# Reading a nanobody interface on acetolactate synthase

The starting design is a 125-residue nanobody that sits against a helical patch of acetolactate synthase from Massilia.

Target sequence, possibly a single domain of the enzyme: MNDPHLPLRFSVPKTATLDTLEAVLAIARRGGLHLAALELDSSAAHDTVFLKLRALEPDLLDLFMTRLHNVIEIIDICPLPEKVARMHVA

Starting nanobody: QVQLQESGGGLVQAGGSLRLSCAASGRTLGIISMGWFRQAPGKEREFVAAIGKYSGSTKYVDSVKGRFTISRDNSKNTVYLEMNSLKPEDTAVYYCGARLSLPGSPEEPSAYDYWGQGTQVTVSS

Structure prediction before any mutation:
Amino acid sequence: MNDPHLPLRFSVPKTATLDTLEAVLAIARRGGLHLAALELDSSAAHDTVFLKLRALEPDLLDLFMTRLHNVIEIIDICPLPEKVARMHVA
Amino acid sequence: QVQLQESGGGLVQAGGSLRLSCAASGRTLGIISMGWFRQAPGKEREFVAAIGKYSGSTKYVDSVKGRFTISRDNSKNTVYLEMNSLKPEDTAVYYCGARLSLPGSPEEPSAYDYWGQGTQVTVSS
């Protein structure tokens, strides 16, 4: 509860979903982050991944975001404010 | 290659307020945090405040807590320092820094990879 969290959303082509999730989770694990929530929505033309990470220090979350921008198949990345995360079913 | 440009400095009477801005340009996607430092003549550069680019986590030196507020607007790649209840000891050149890597703490000047040119803040009694 006191540890910093970062909710975010990203999109990926359906042909790359598993490989992309593996890469993203490996970045998080190697960065010392913990998974707080993960949801995949495959209802649209692209897959949408909702991801909430937890870390002991906020710097680790900020570094993760910079590394996430290097994952080649991700179409867009959006950090979510708290109220957008609530709307998306927590 | 990150360029930082400070603005908003000036002369103000004690008790007054100023708002500093720092606009980042270039390869800004790699920035993990940004910070404000200040340097008075004959003194070392002192940490003032820092903010995580995505996390929004803030840190302040004790002497400015409750008086200064750091914030950011990522759509403009800009951080702000709102300075209230200014005192003569706040007089300094204020520098904006950008940190792109770990390790290092946001309070440490050596952790910052890029610096702006500085903006003068002068608080008269």
């Amino acid at each position: 509860m006191n540890d910093p969290h970062l909710p975010l959303r990203f999109s990926v082509p359906k042909t790359a979903t598993l490989d992309t999730l593996e890469a993203v989770l490996a970045i998080a694990r190697r960065g010392g982050l913990h998974l707080a929530a993960l949801e995949l929505d495959s209802s649209a033309a692209h897959d949408t991944v909702f991801l909430k990470l937890r870390a002991l220090e906020p710097d680790l979350l900020d570094l993760f975001m910079t590394r996430l921008h290097n994952v080649i198949e991700i179409i867009d990345i959006c950090p979510l404010p708290e109220k957008v995360a609530r709307m998306h079913v927590a | 290659q990150v360029q930082l440009q400070e603005s908003g400095g000036g002369l103000v009477q004690a008790g007054g307020s100023l708002r500093l801005s720092c606009a980042a340009s270039g390869r800004t996607l790699g920035i993990i945090s940004m910070g404000w430092f200040r340097q008075a003549p004959g003194k070392e550069r002192e940490f003032v405040a820092a903010i995580g680019k995505y996390s929004g986590s803030t840190k302040y030196v004790d002497s400015v807590k409750g008086r200064f507020t750091i914030s950011r607007d990522n759509s403009k790649n800009t951080v702000y320092l709102e300075m209230n209840s200014l005192k003569p000891e706040d007089t300094a050149v204020y520098y904006c820094g950008a940190r792109l890597s770990l390790p290092g703490s946001p309070e440490e000047p050596s952790a910052y990879d890029y610096w702006g040119q500085g903006t003068q803040v002068t608080v008269s009694s």

Numbering is sequential along each chain, with no antibody scheme applied. Every structure and every effect on binding here is computed, not measured.

In the binder's CDR1, L29 rests on target H69, and I32 on target D62 and L63. From CDR2, Y54 and S55 hydrogen-bond to target D62, Y54 also lies against target M65 and H69, and S57 meets target P58. In CDR3, R99 forms a salt bridge with target D59, while L102 covers target D59 and L63. All replacements are in the binder, each round building on the best design so far.

## The loops around target D62 and L63

Q: What does K53V+L102F do in round 1?

A: Computed binding drops sharply, and the variant has no reliable placement on the target. Binder K53 only grazes target D62, but valine removes a positive charge near that acid. Phenylalanine is bulkier and stiffer than the leucine lying on target D59 and L63. Either change could be responsible.

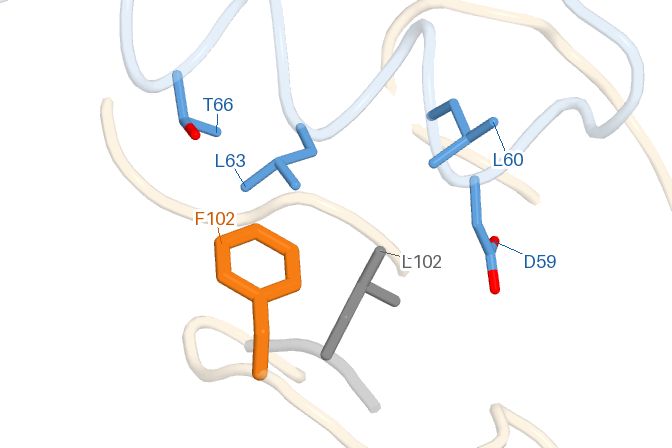
L102F near target D59, L60, L63 and T66, with the old side chain gray, the new one orange and target residues blue. These views use one predicted model apiece and draw its polar contacts as dashes; the text goes by what most predictions agree on, which may be fewer bonds.

Q: How does L29H+I32V+S57E fare?

A: The modelled interaction gets weaker. Each position keeps its partners: binder H29 on target H69, V32 on target D62 and L63, and E57 on target P58. The contacts leave the loss unexplained, though valine offers less surface and glutamate brings negative charge to an acidic patch.

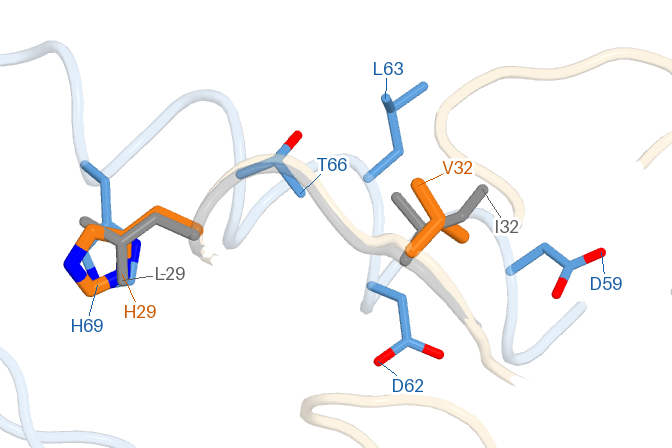
I32V and L29H with target D59, D62, L63, T66 and H69.

Q: What happens with G52R+K53V?

A: It is predicted to destabilize the complex severely, leaving the pose uncertain. Both original residues sit at the fringe of target D62. Arginine could in principle pair with that acid, but a glycine site may have no room for it, and K53V again confounds the reading.

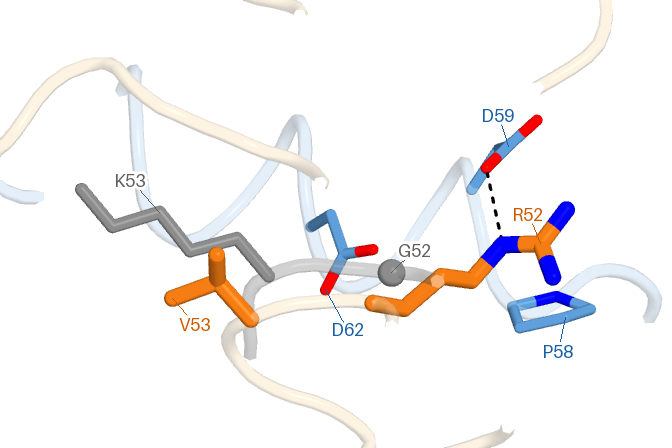
G52R and K53V beside target P58, D59 and D62.

Q: And K53W+L102E?

A: This is expected to be a much weaker binder, with no dependable pose. Tryptophan puts a large ring at the edge of target D62. Glutamate swaps a greasy contact with target L63 for a charge that target D59 may repel.

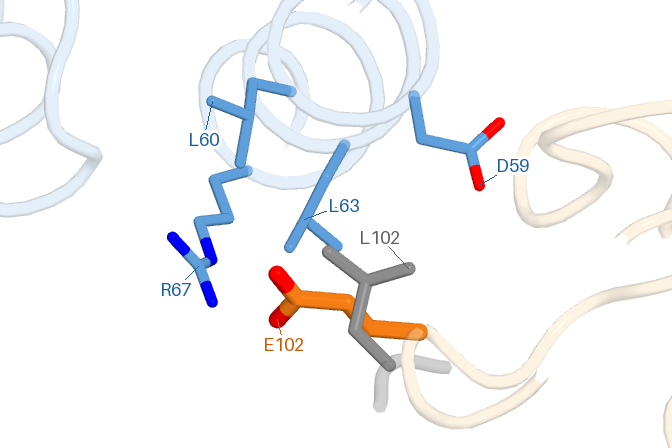
L102E among target D59, L60, L63 and R67.

## CDR1 and its neighbors along the helix

Q: Round 5 brings I31L+I32Y. What follows?

A: Computed binding falls steeply, and no convincing arrangement emerges. Binder I31 hardly reaches target T66, whereas I32 nestles against target D62 and L63, where a tyrosine ring may be too big.

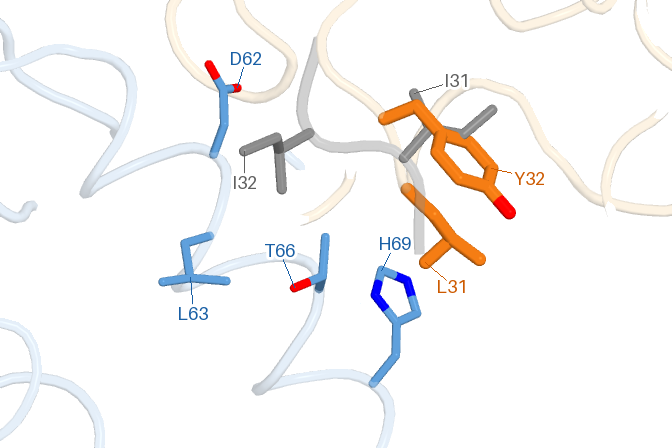
I32Y and I31L, laid onto the earlier design's pose, with target D62, L63, T66 and H69.

Q: What comes of G30Y+G52A?

A: The modelled interaction gets far weaker, and the nanobody cannot be placed with confidence. The two glycines only skim target T66 and D62, respectively. Added side chains might crowd the interface or strain a loop, but the pair hides which site objects. The starting design remains the best so far.

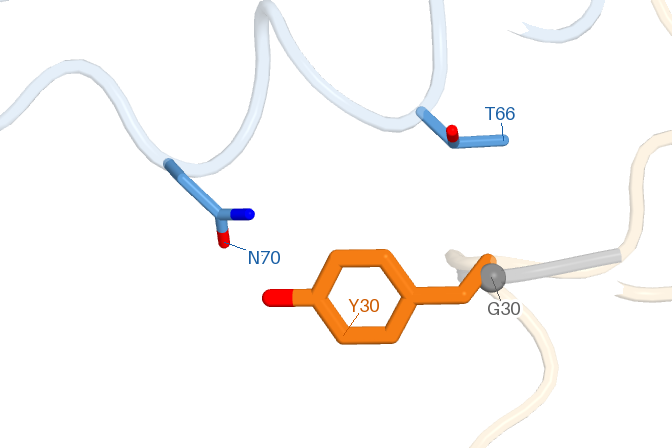
G30Y, laid onto the earlier design's pose, near target T66 and N70.

## From target P58 across to N70

Q: How does L29S+S55T+S57Y+L102P play out?

A: It is predicted to stabilize the complex and becomes the best design so far. Binder T55 keeps serine's hydrogen bonds to target D62 and adds packing on target L61 and D62, plausibly through its extra methyl. Y57 still lies on target P58 but also hydrogen-bonds to target D59.

Binder P102 touches target L60 as well as D59 and L63, and binder I32 now reaches target D59. Meanwhile, the smaller S29 lets go of target H69. The gain belongs to the four replacements together.

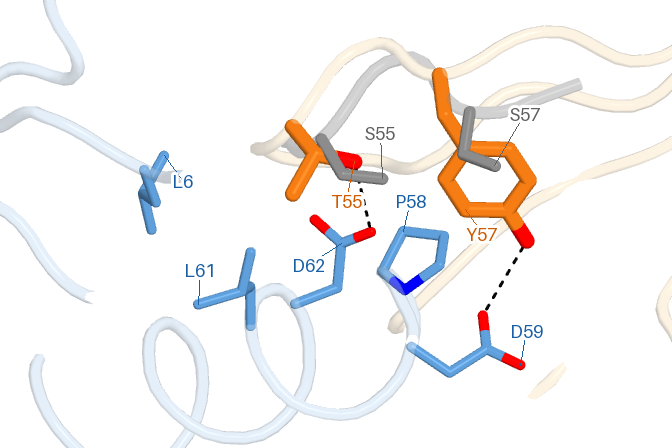
S55T and S57Y with target L6, P58, D59, L61 and D62.

Q: What is the effect of S29G+R99L?

A: Computed binding goes down a long way, and the pose becomes unreliable. Binder S29 has little contact to lose, only brushing target T66. Leucine, however, cannot reproduce R99's salt bridge to target D59, making that the likelier cause.

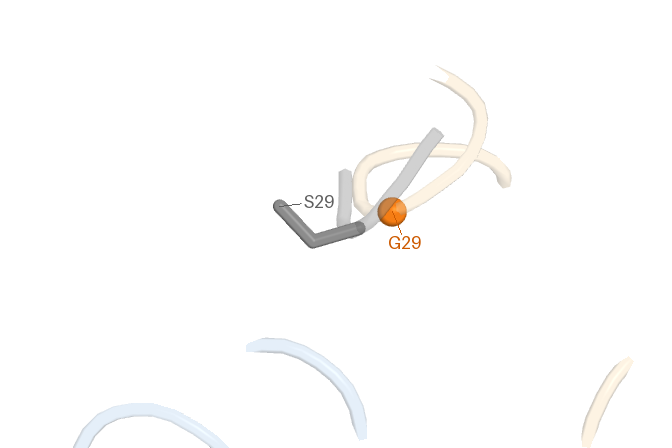
S29G, with no target residue close enough to be drawn.

Q: Where does I31L+I32N lead?

A: To a far weaker modelled interaction, without a trustworthy pose. Binder I32 lies across target D59, D62 and L63, and polar asparagine is probably a poor substitute against the leucine. I31L, at the edge of target T66, is shared with round 5 and could contribute to both losses.

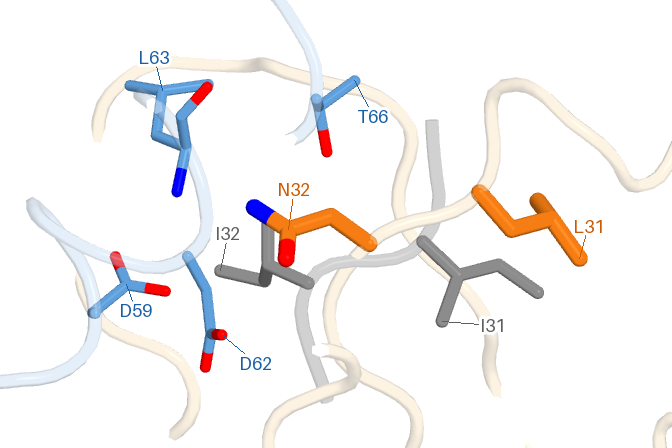
I32N and I31L facing target D59, D62, L63 and T66.

Q: What about G30Q+K53N+Y112M?

A: Computed binding goes up, and all three are carried forward. Glutamine gives binder position 30 the reach to hydrogen-bond with target N70, amide to amide. Binder S29 settles onto target H69 and Y54 gains a hydrogen bond to it, while I32 and P102 lose touch with target D59.

Binder N53, like the lysine, only grazes target D62, so a positive charge there appears dispensable. Position 112 has no lasting contact before or after. The new bonds are a plausible, unisolated source of the gain.

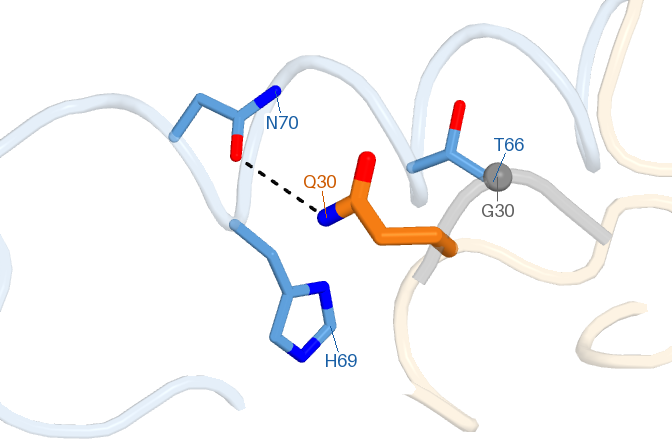
G30Q alongside target T66, H69 and N70.

## CDR2 and the H69 side

Q: What does round 11 show for S29N+G52D?

A: The pair is predicted to destabilize the complex greatly, and no firm pose is found. Asparagine enlarges the binder residue resting on target H69, while aspartate places an acid near target D62. Arginine, alanine and aspartate at binder position 52 have now all accompanied large losses, suggesting a need for glycine, although none is tested alone.

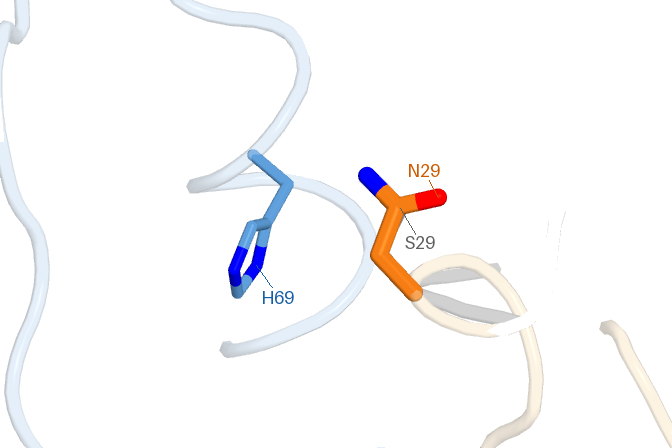
S29N, laid onto the earlier design's pose, next to target H69.

Q: How does the complex respond to Y54K+T55I?

A: The modelled interaction weakens drastically, leaving the placement in doubt. Binder Y54 spans target D62, M65 and H69, and lysine lacks its broad ring. Isoleucine keeps threonine's branching but has no hydroxyl to offer target D62.

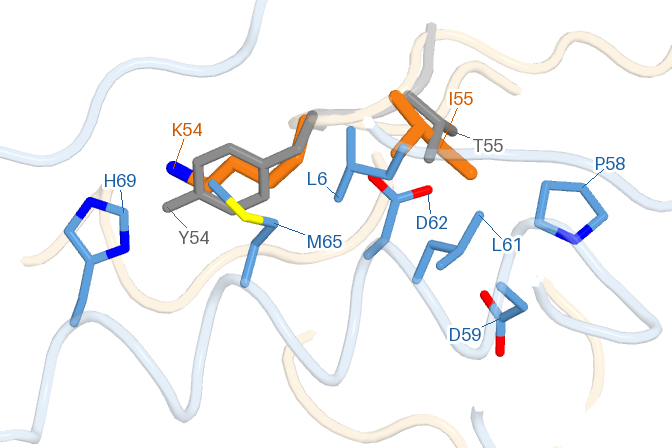
T55I and Y54K, laid onto the earlier design's pose, with target L6, P58, D59, L61, D62, M65 and H69.

Q: What results from Q30G+I32L+N53V+Y57H?

A: A much weaker binder is expected, with no credible pose. Glycine gives up the bond to target N70, and histidine may be too short to match tyrosine's bond to target D59. Leucine reshapes the contact with target D62 and L63, and valine returns at binder position 53. The blame cannot be divided.

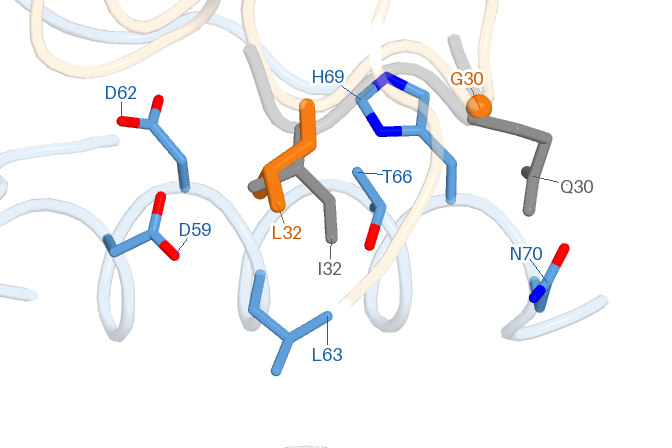
I32L and Q30G with target D59, D62, L63, T66, H69 and N70.

## CDR3 and the rim of the site

Q: What does P103R+A111G change?

A: The modelled interaction gets stronger, making this the best design so far. Neither position holds a steady target contact, before or after, though binder Y57 gains packing on target D59. The contacts explain little here; altered loop flexibility or extra positive charge near an acidic surface might help.

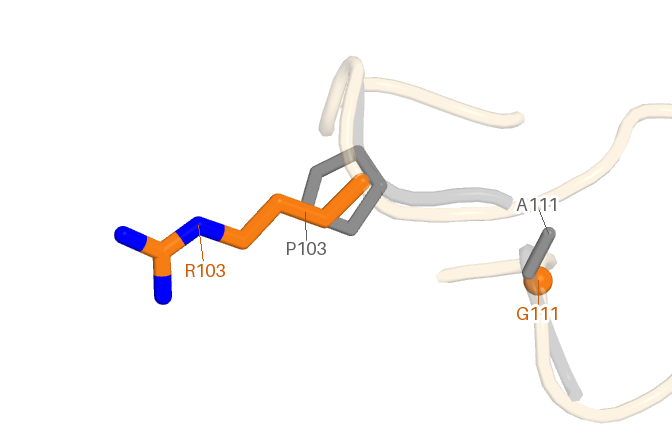
P103R and A111G, with no target residue near enough to be drawn.

Q: How does Q30G+Y57S+R103P compare?

A: Computed binding goes down with these three returns to starting residues. Binder G30 loses the bond to target N70 and merely skims target T66. S57 retains target P58 but gives up tyrosine's packing on target D59 and D62 and its bond to D59. Position 103 stays out of contact. This supports the three displaced residues as a group.

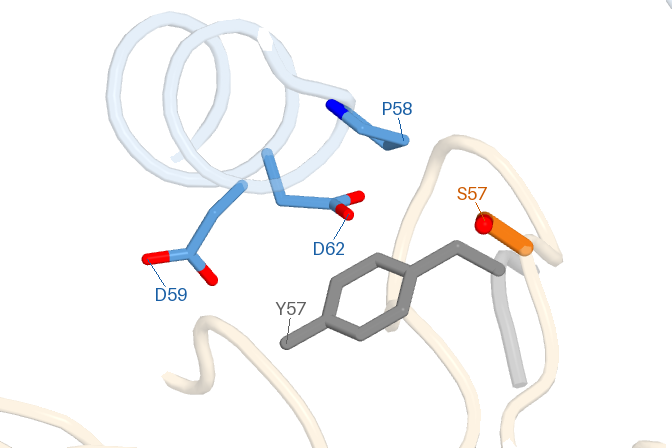
Y57S beside target P58, D59 and D62.

Q: And what of Q30S+Y54W?

A: It is predicted to destabilize the complex markedly. Binder W54 keeps the backbone bond to target D62 and the packing on target D62, M65 and H69. It also packs against and hydrogen-bonds to target T66, which gains a backbone bond with binder I31.

However, the bonds from binder position 30 to target N70 and from 54 to target H69 disappear, as does S29's packing on that histidine. New contacts at target T66 apparently cannot make up for those losses.

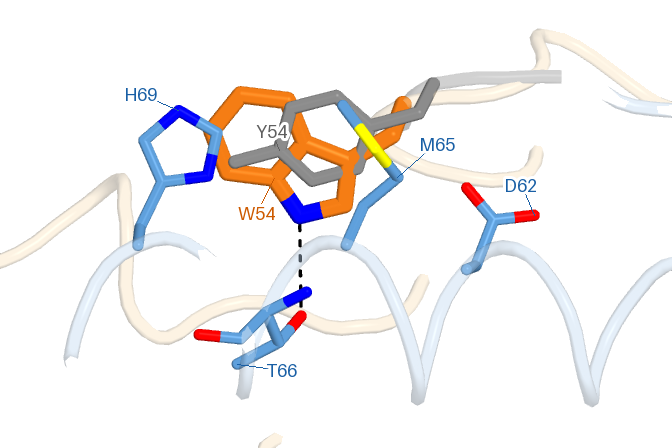
Y54W with target D62, M65, T66 and H69.

## What this target wants

The best design overall comes from round 14. It has a confidently modelled interface and is expected to be a far stronger binder than the start, carrying L29S+G30Q+K53N+S55T+S57Y+L102P+P103R+A111G+Y112M.

Final sequence: QVQLQESGGGLVQAGGSLRLSCAASGRTSQIISMGWFRQAPGKEREFVAAIGNYTGYTKYVDSVKGRFTISRDNSKNTVYLEMNSLKPEDTAVYYCGARLSPRGSPEEPSGMDYWGQGTQVTVSS

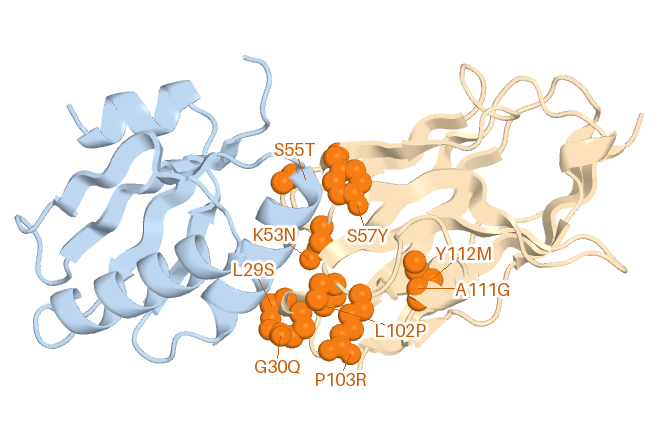
The whole final complex, target pale blue and binder pale orange, with side chains that differ from the start as orange spheres.

The predictions favor hydrogen-bonding partners for the target's two aspartates. Binder Y54 and T55 hold target D62, while Y57 and positively charged R99 engage target D59. The tyrosine rings also cover target P58, M65 and H69. Compact nonpolar side chains, binder I32 and P102, suit target L63. At the other end, small S29 rests on target H69 and the long amide of Q30 reaches target N70.

They also favor keeping binder G52, and disfavor designs with acids near target D59 and D62, large rings at binder positions 32 or 102, valine or tryptophan at 53, or substitutes for I32, Y54 and R99. Because every round combines replacements, these single-position preferences remain inferences.